The target is a YbjN domain-containing protein from Leifsonia: MLGRKEYTYDELEHARSEVVGQLAAYEVLAGTLDDPAGLAALEVFSPGFFTTMLLALDRPFVHRLHLVTGTDGNALNEVEMLVDSIINHGGVLQPSTELTLDPETSVTRIAFGEEIHLTVDQFERLAAAFFVEIEKKFIIEAAEFD

The starting antibody Fv, numbered sequentially along each chain, is: VH: QVQLQESGPGLVKPSETLSLTCTVSGGSISNRADIWGWIRQPPGKGLEWIGSIYGVEFIYYNPSLKSRVTISVDTSKNQFSLKMNSMTAADTAVYYCARGRFELNPDTGRLLDPGFDYWGQGTLVTVSS VL: QSALTQPPSVSGAPGQRVAISCTGSSANIGDDNPVHWYQQLPRTAPKLLIYGRDKRASGVPDRFSGSQSGTSASLVITGLQPEDEADYFCQSYANNGLTIVFGTGTKVTVL

Here is the predicted structure of the unmutated complex.
Amino acid sequence: MLGRKEYTYDELEHARSEVVGQLAAYEVLAGTLDDPAGLAALEVFSPGFFTTMLLALDRPFVHRLHLVTGTDGNALNEVEMLVDSIINHGGVLQPSTELTLDPETSVTRIAFGEEIHLTVDQFERLAAAFFVEIEKKFIIEAAEFD
Amino acid sequence: QVQLQESGPGLVKPSETLSLTCTVSGGSISNRADIWGWIRQPPGKGLEWIGSIYGVEFIYYNPSLKSRVTISVDTSKNQFSLKMNSMTAADTAVYYCARGRFELNPDTGRLLDPGFDYWGQGTLVTVSS
Amino acid sequence: QSALTQPPSVSGAPGQRVAISCTGSSANIGDDNPVHWYQQLPRTAPKLLIYGRDKRASGVPDRFSGSQSGTSASLVITGLQPEDEADYFCQSYANNGLTIVFGTGTKVTVL
Repeated sequence: MLGRKEYTYDELEHARSEVVGQLAAYEVLAGTLDDPAGLAALEVFSPGFFTTMLLALDRPFVHRLHLVTGTDGNALNEVEMLVDSIINHGGVLQPSTELTLDPETSVTRIAFGEEIHLTVDQFERLAAAFFVEIEKKFIIEAAEFD
Repeated sequence: QVQLQESGPGLVKPSETLSLTCTVSGGSISNRADIWGWIRQPPGKGLEWIGSIYGVEFIYYNPSLKSRVTISVDTSKNQFSLKMNSMTAADTAVYYCARGRFELNPDTGRLLDPGFDYWGQGTLVTVSS
Repeated sequence: QSALTQPPSVSGAPGQRVAISCTGSSANIGDDNPVHWYQQLPRTAPKLLIYGRDKRASGVPDRFSGSQSGTSASLVITGLQPEDEADYFCQSYANNGLTIVFGTGTKVTVL
């Protein structure tokens, strides 16, 4: 399939709403827990949940054209490398010969060779940065076409 | 553009049950990112939160009212409702329905509840003595 | 939970600065419980003014600003205008963020 050069505002807003809705549900669930067993269970549950959420974040935009995305270590590159590492490298972050990613300045700060275990804070920051980059690089807003 | 409209009786007898409905247009009540709330305001007084629906399934109430309040949602009609038992003169108020939407803040990278950004016009409910 | 505490009224002349405080407990106001502010003009529904401690809602002039520190928040109006004469309510949370608490309300009078 050829890479996509653009996405619609409706595609972006639908994807954003789905991610935000799951984060809201997670926050509500977390808010109901005040016992040690429940809090411990949430801690065990969360890394797998946010790994799945990262895959869900990426999927609507998986065909994004690399020429538009760039290779400078932006959030789109970071998500791409994390997803590739989850799918193809046993969940251990691997470097790329094509992309520049600096773990000292990346959104998640996950080091190469580190197992990928996303916290809610890491996922929220990464999702926010990801959507900023999609909007900036791929969106022609309906108001802009008036 | 989301719009909310309260409907129900404006007059309720003491000890009876108030029943109000909020009809939502221009958006879906089924969005899990949304909070749907009931807020009341006695004449000349402040705002009192009654209860809210989080993502269509989680319902939370003001502890001081919880024993006599029920909030429900009807997704097929795009509506949510309030029932309040054992009404007294102290319950005379303008009743509002409202929506809030969680936001993933692009500047901070944190999930943020934006407060109630859409309100109905309100409906006055008088409890006659 | 008790309502958040606000002064009953504040006043200022056109062009001046007024500030409205909102005080709660650590269970109500903090890093995980940001404060929102509403403006209510006479005989109208409340309108969201500031949310998430310091973000302006759409269409709100930049003369309105919010801040939050510790268990208190503040709404500041600079360049006070006659149309700012209204009631102002803060709002935060209780019960691990699951329940909502409004402030007692502040009437702003423009002299």

All structures and binding outcomes here are computed predictions, not assay results.

Problem: What does A to L at heavy position 33, in CDR-H1, do?

Solution: Predicted affinity is far lower, so the starting design remains the baseline. Heavy A33 rests against target V20. Leucine may be too bulky there, but the variant cannot be placed reliably enough to tell.

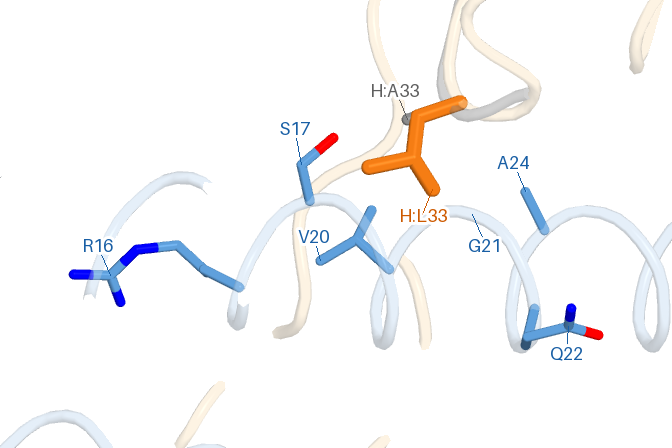
A (gray) to L (orange) at heavy position 33, overlaid on the earlier pose, with target residues including S17, V20 and G21 in blue. In every panel, a dashed line is a polar contact in that particular model; a bond that most other predictions lack is treated as absent in the text.

Problem: How does L to R at heavy position 111, in CDR-H3, fare?

Solution: It is predicted to be highly damaging and is dropped. Leucine lies against target L23, its backbone hydrogen-bonding to target E124, whereas arginine only grazes target E27. New contacts elsewhere, including a salt bridge from heavy R32 to target E18, apparently cannot replace this hydrophobic anchor.

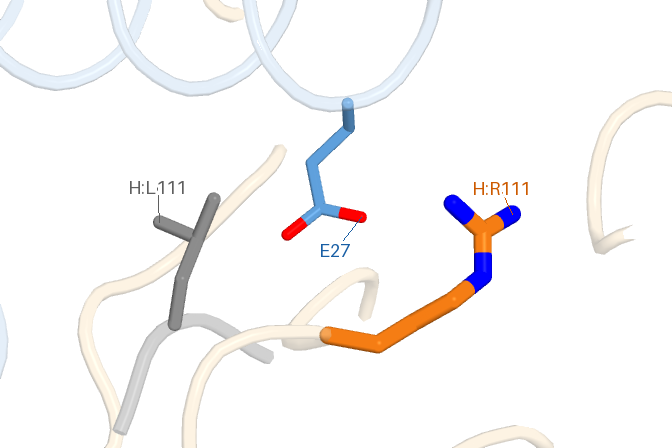
L to R at heavy position 111, with target E27 and the old binder overlaid on the new pose.

Problem: What follows from Y to H at heavy position 54, in CDR-H2?

Solution: The variant is a better predicted binder and becomes the baseline. Tyrosine meets target V28, while histidine meets target A24. Heavy F58 leaves target V28, but heavy R32 gains polar bonds to target E18 and Q22, and heavy A33 reaches target S17. The smaller ring may let the loops settle better along the helix.

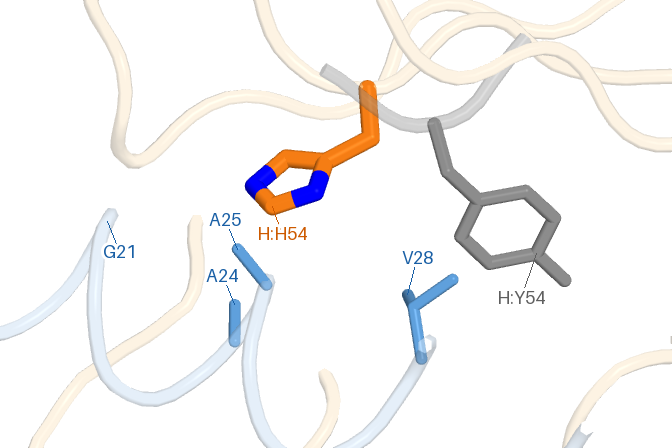
Y to H at heavy position 54, with target G21, A24, A25 and V28.

Problem: What about P to L at heavy position 106, in CDR-H3?

Solution: This step is computed to be unfavorable and is not kept. Proline has no lasting target contact, while leucine reaches target V132 and further contacts form elsewhere. These gains do not explain the result; perhaps the loop depends on proline's rigidity.

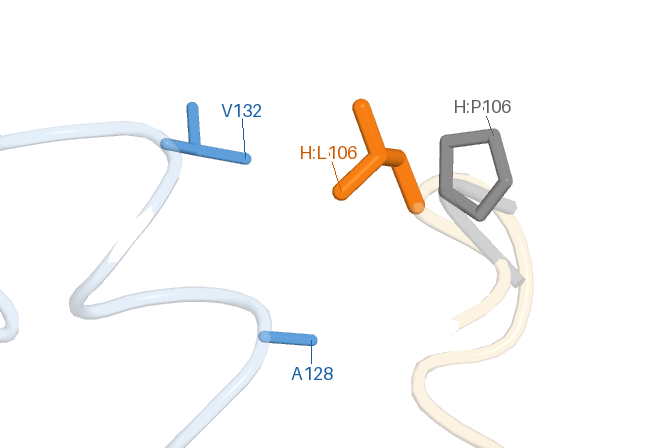
P to L at heavy position 106, with target A128 and V132.

Problem: How does the design respond to V to T at heavy position 56, in CDR-H2?

Solution: The substitution is predicted to be neutral, and the baseline stands. Neither of these similarly sized residues engages the target consistently.

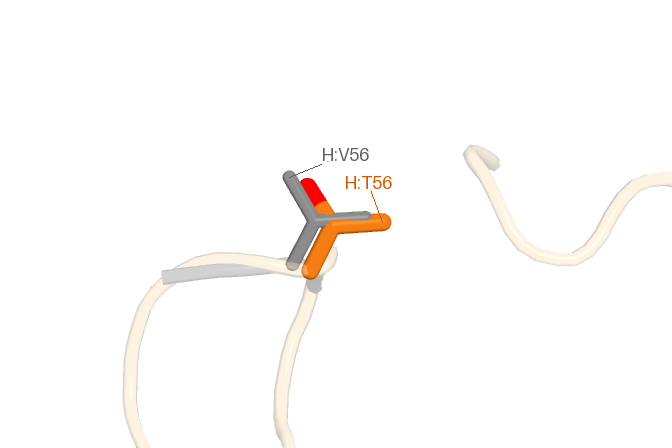
V to T at heavy position 56, with no target residue close enough to draw.

Problem: What happens with H to R at heavy position 54, in CDR-H2?

Solution: Predicted affinity is much lower, so histidine stays. Its contact with target A24 disappears, arginine finds no stable partner, and the antibody adopts a different pose. A long, charged side chain seems ill suited to this nonpolar patch.

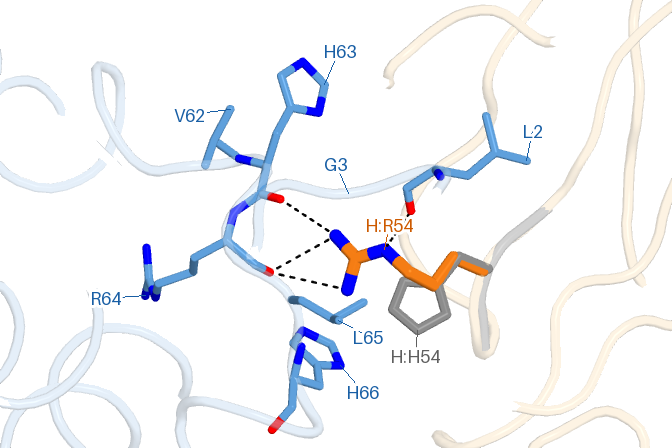
H to R at heavy position 54, with the old binder overlaid on the new pose beside target L2, G3 and V62 through H66.

Problem: What comes of pairing Y to F at heavy position 60 (CDR-H2) with L to N at heavy position 104 (CDR-H3)?

Solution: The pair is predicted to be strongly deleterious and is discarded. In the baseline, heavy Y60 touches target V28, and heavy L104 nestles among target V20, E124, A127 and A128. The variant has no reliable pose. Polar asparagine in a largely hydrophobic site is a plausible cause, but neither substitution is tested alone.

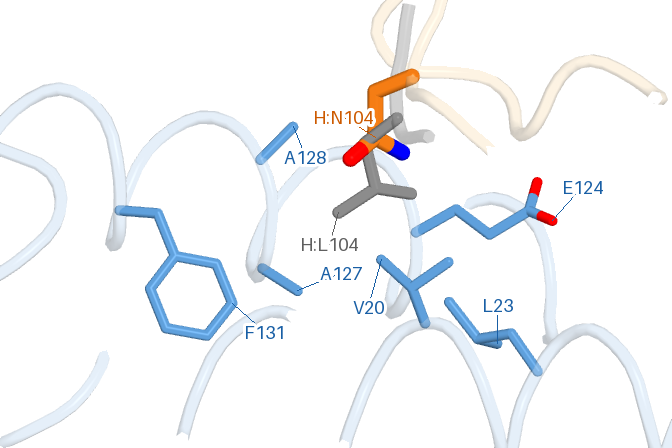
L to N at heavy position 104, with target V20, L23, E124, A127, A128 and F131.

Problem: Where does R to L at heavy position 32, in CDR-H1, lead?

Solution: Predicted affinity is higher, making this the new baseline. Arginine's salt bridge to target E18 and hydrogen bond to target Q22 give way to leucine lying over target G21. Glycine leaves room on the helix that a nonpolar side chain may usefully cover. Although some packing is lost elsewhere, heavy F58 regains target V28 and heavy G109 recovers its backbone hydrogen bond with target R125.

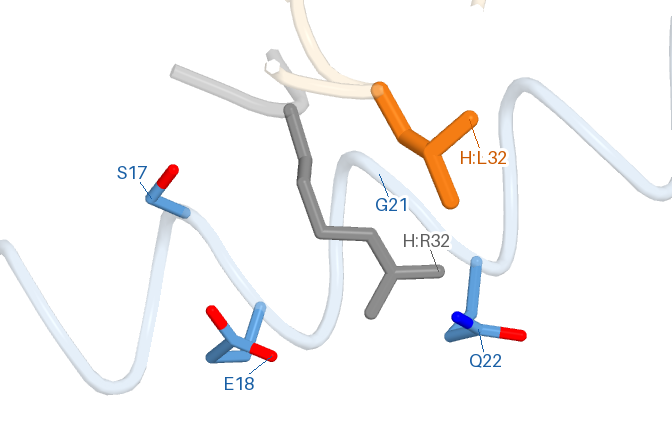
R to L at heavy position 32, with target S17, E18, G21 and Q22.

Problem: What is the effect of R to W at heavy position 110, in CDR-H3?

Solution: This variant is a far poorer predicted binder and is set aside. Arginine only brushes target D121 and E124, and tryptophan hydrogen-bonds to the former. However, heavy G109 loses its backbone bond, and heavy H54 and L111 lose some packing. The bulky ring may displace the loop, and a positive charge may suit these acidic neighbours better.

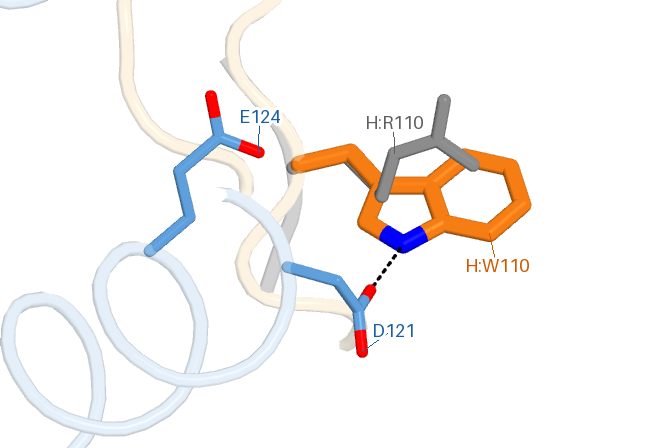
R to W at heavy position 110, with target D121 and E124.

Problem: How do N to D at heavy position 105 and T to R at heavy position 108, both in CDR-H3, fare together?

Solution: They are predicted to be beneficial, and both join the baseline. Heavy position 105 skims target A128 before and after, while heavy position 108 loses a faint contact with target R125. Heavy L104 gains target F131, and heavy L111 loses its bond to target E124. Direct contacts explain little; the opposite charges might shape the loop, but their separate contributions are unknown.

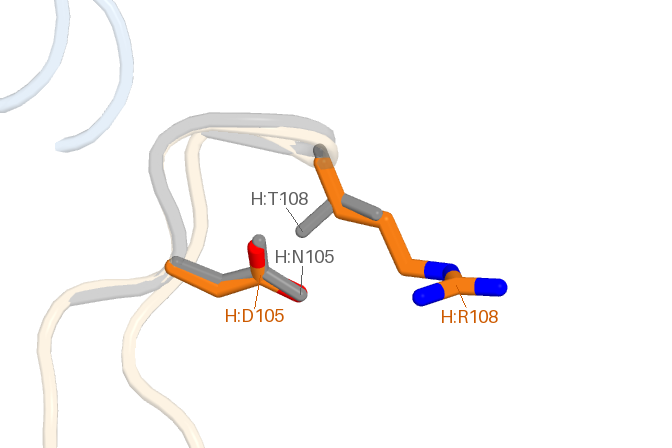
N to D at heavy position 105 and T to R at heavy position 108, with no target residue near enough to show.

Problem: What does D to E at heavy position 107, in CDR-H3, bring?

Solution: Predicted affinity is essentially unchanged, so aspartate remains. The charge is conserved, and neither residue holds a target contact.

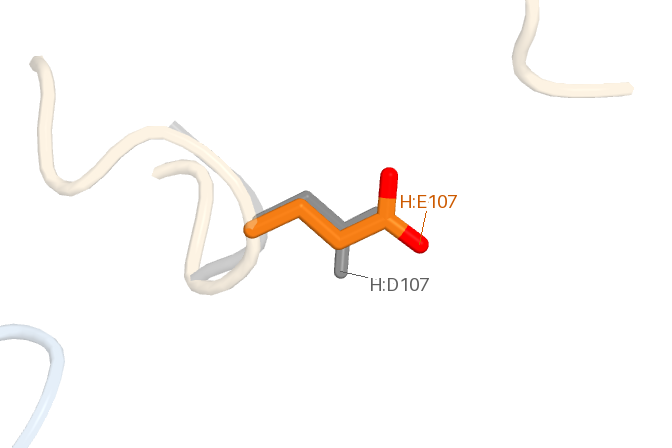
D to E at heavy position 107, with no target residue within drawing range.

Problem: What results from F to S at heavy position 58 (CDR-H2) plus P to L at heavy position 106 (CDR-H3)?

Solution: The step is computed to be unfavorable, and the baseline holds. Serine gives up phenylalanine's contacts with target V28 and T32, while leucine presses more closely than proline on target A128 and V132. Losing the ring may hurt, but this leucine lowers predicted affinity by itself on an earlier baseline, so either could be responsible.

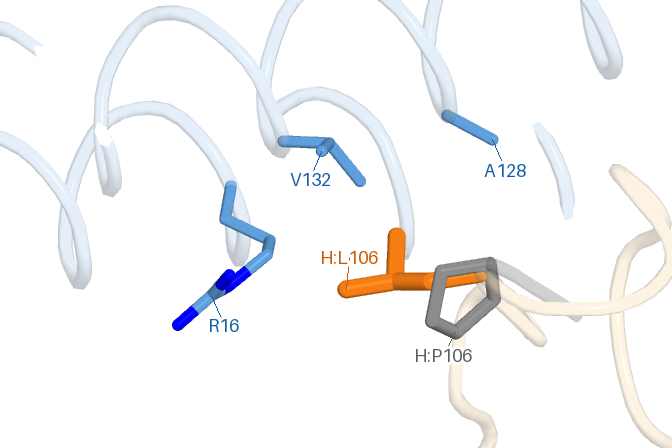
P to L at heavy position 106, with target R16, A128 and V132.

Problem: What about N to D at heavy position 31 (CDR-H1) with T to E at light position 99 (CDR-L3)?

Solution: The pair is predicted to be tolerated, without advantage, and is not kept. Heavy position 31 still just reaches target S17, and light position 99 still lacks a consistent partner. A few contacts gained elsewhere make no evident difference.

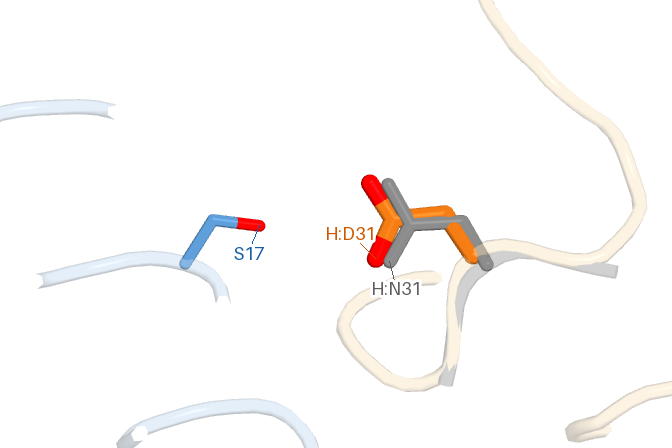
N to D at heavy position 31, with target S17.

Problem: How does F to I at heavy position 102 (CDR-H3) combine with N to H at light position 96 (CDR-L3)?

Solution: Predicted affinity is lower, and neither is adopted. Heavy position 102 shifts from target A24 to V20, and light position 96 loses target G31. Heavy H54 and F58 also shed contacts, suggesting a looser fit along the helix that cannot be assigned to one substitution.

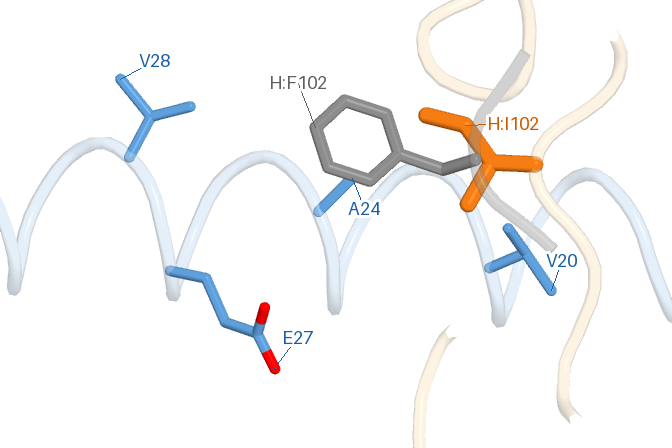
F to I at heavy position 102, with target V20, A24, E27 and V28.

The best design, a far better predicted binder than the start, carries heavy L32, H54, D105 and R108: VH: QVQLQESGPGLVKPSETLSLTCTVSGGSISNLADIWGWIRQPPGKGLEWIGSIHGVEFIYYNPSLKSRVTISVDTSKNQFSLKMNSMTAADTAVYYCARGRFELDPDRGRLLDPGFDYWGQGTLVTVSS VL: QSALTQPPSVSGAPGQRVAISCTGSSANIGDDNPVHWYQQLPRTAPKLLIYGRDKRASGVPDRFSGSQSGTSASLVITGLQPEDEADYFCQSYANNGLTIVFGTGTKVTVL

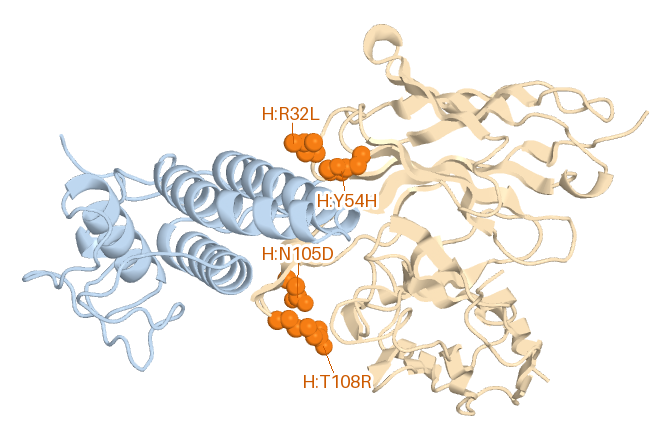
The final complex, with the target pale blue, the binder pale orange and the substituted side chains as orange spheres.

The predictions favor mostly nonpolar, closely fitted contacts with this target's helices. Along one, they favor leucine at heavy 32 over target G21 and a compact histidine at heavy 54 against target A24, A25 and V28. The aromatic heavy F58 and F102, with light N96 and L98, cover the stretch from target A24 to T32. Hydrophobic heavy L111 meets target L23, while heavy L104 meets target A127, A128 and F131, supported by the backbone bond from heavy G109 to target R125.

They also favor keeping heavy A33 small, retaining heavy P106 and R110, and carrying heavy D105 and R108 together. They argue against arginine at heavy 54 or 111, and against adding bulk merely to gain a contact.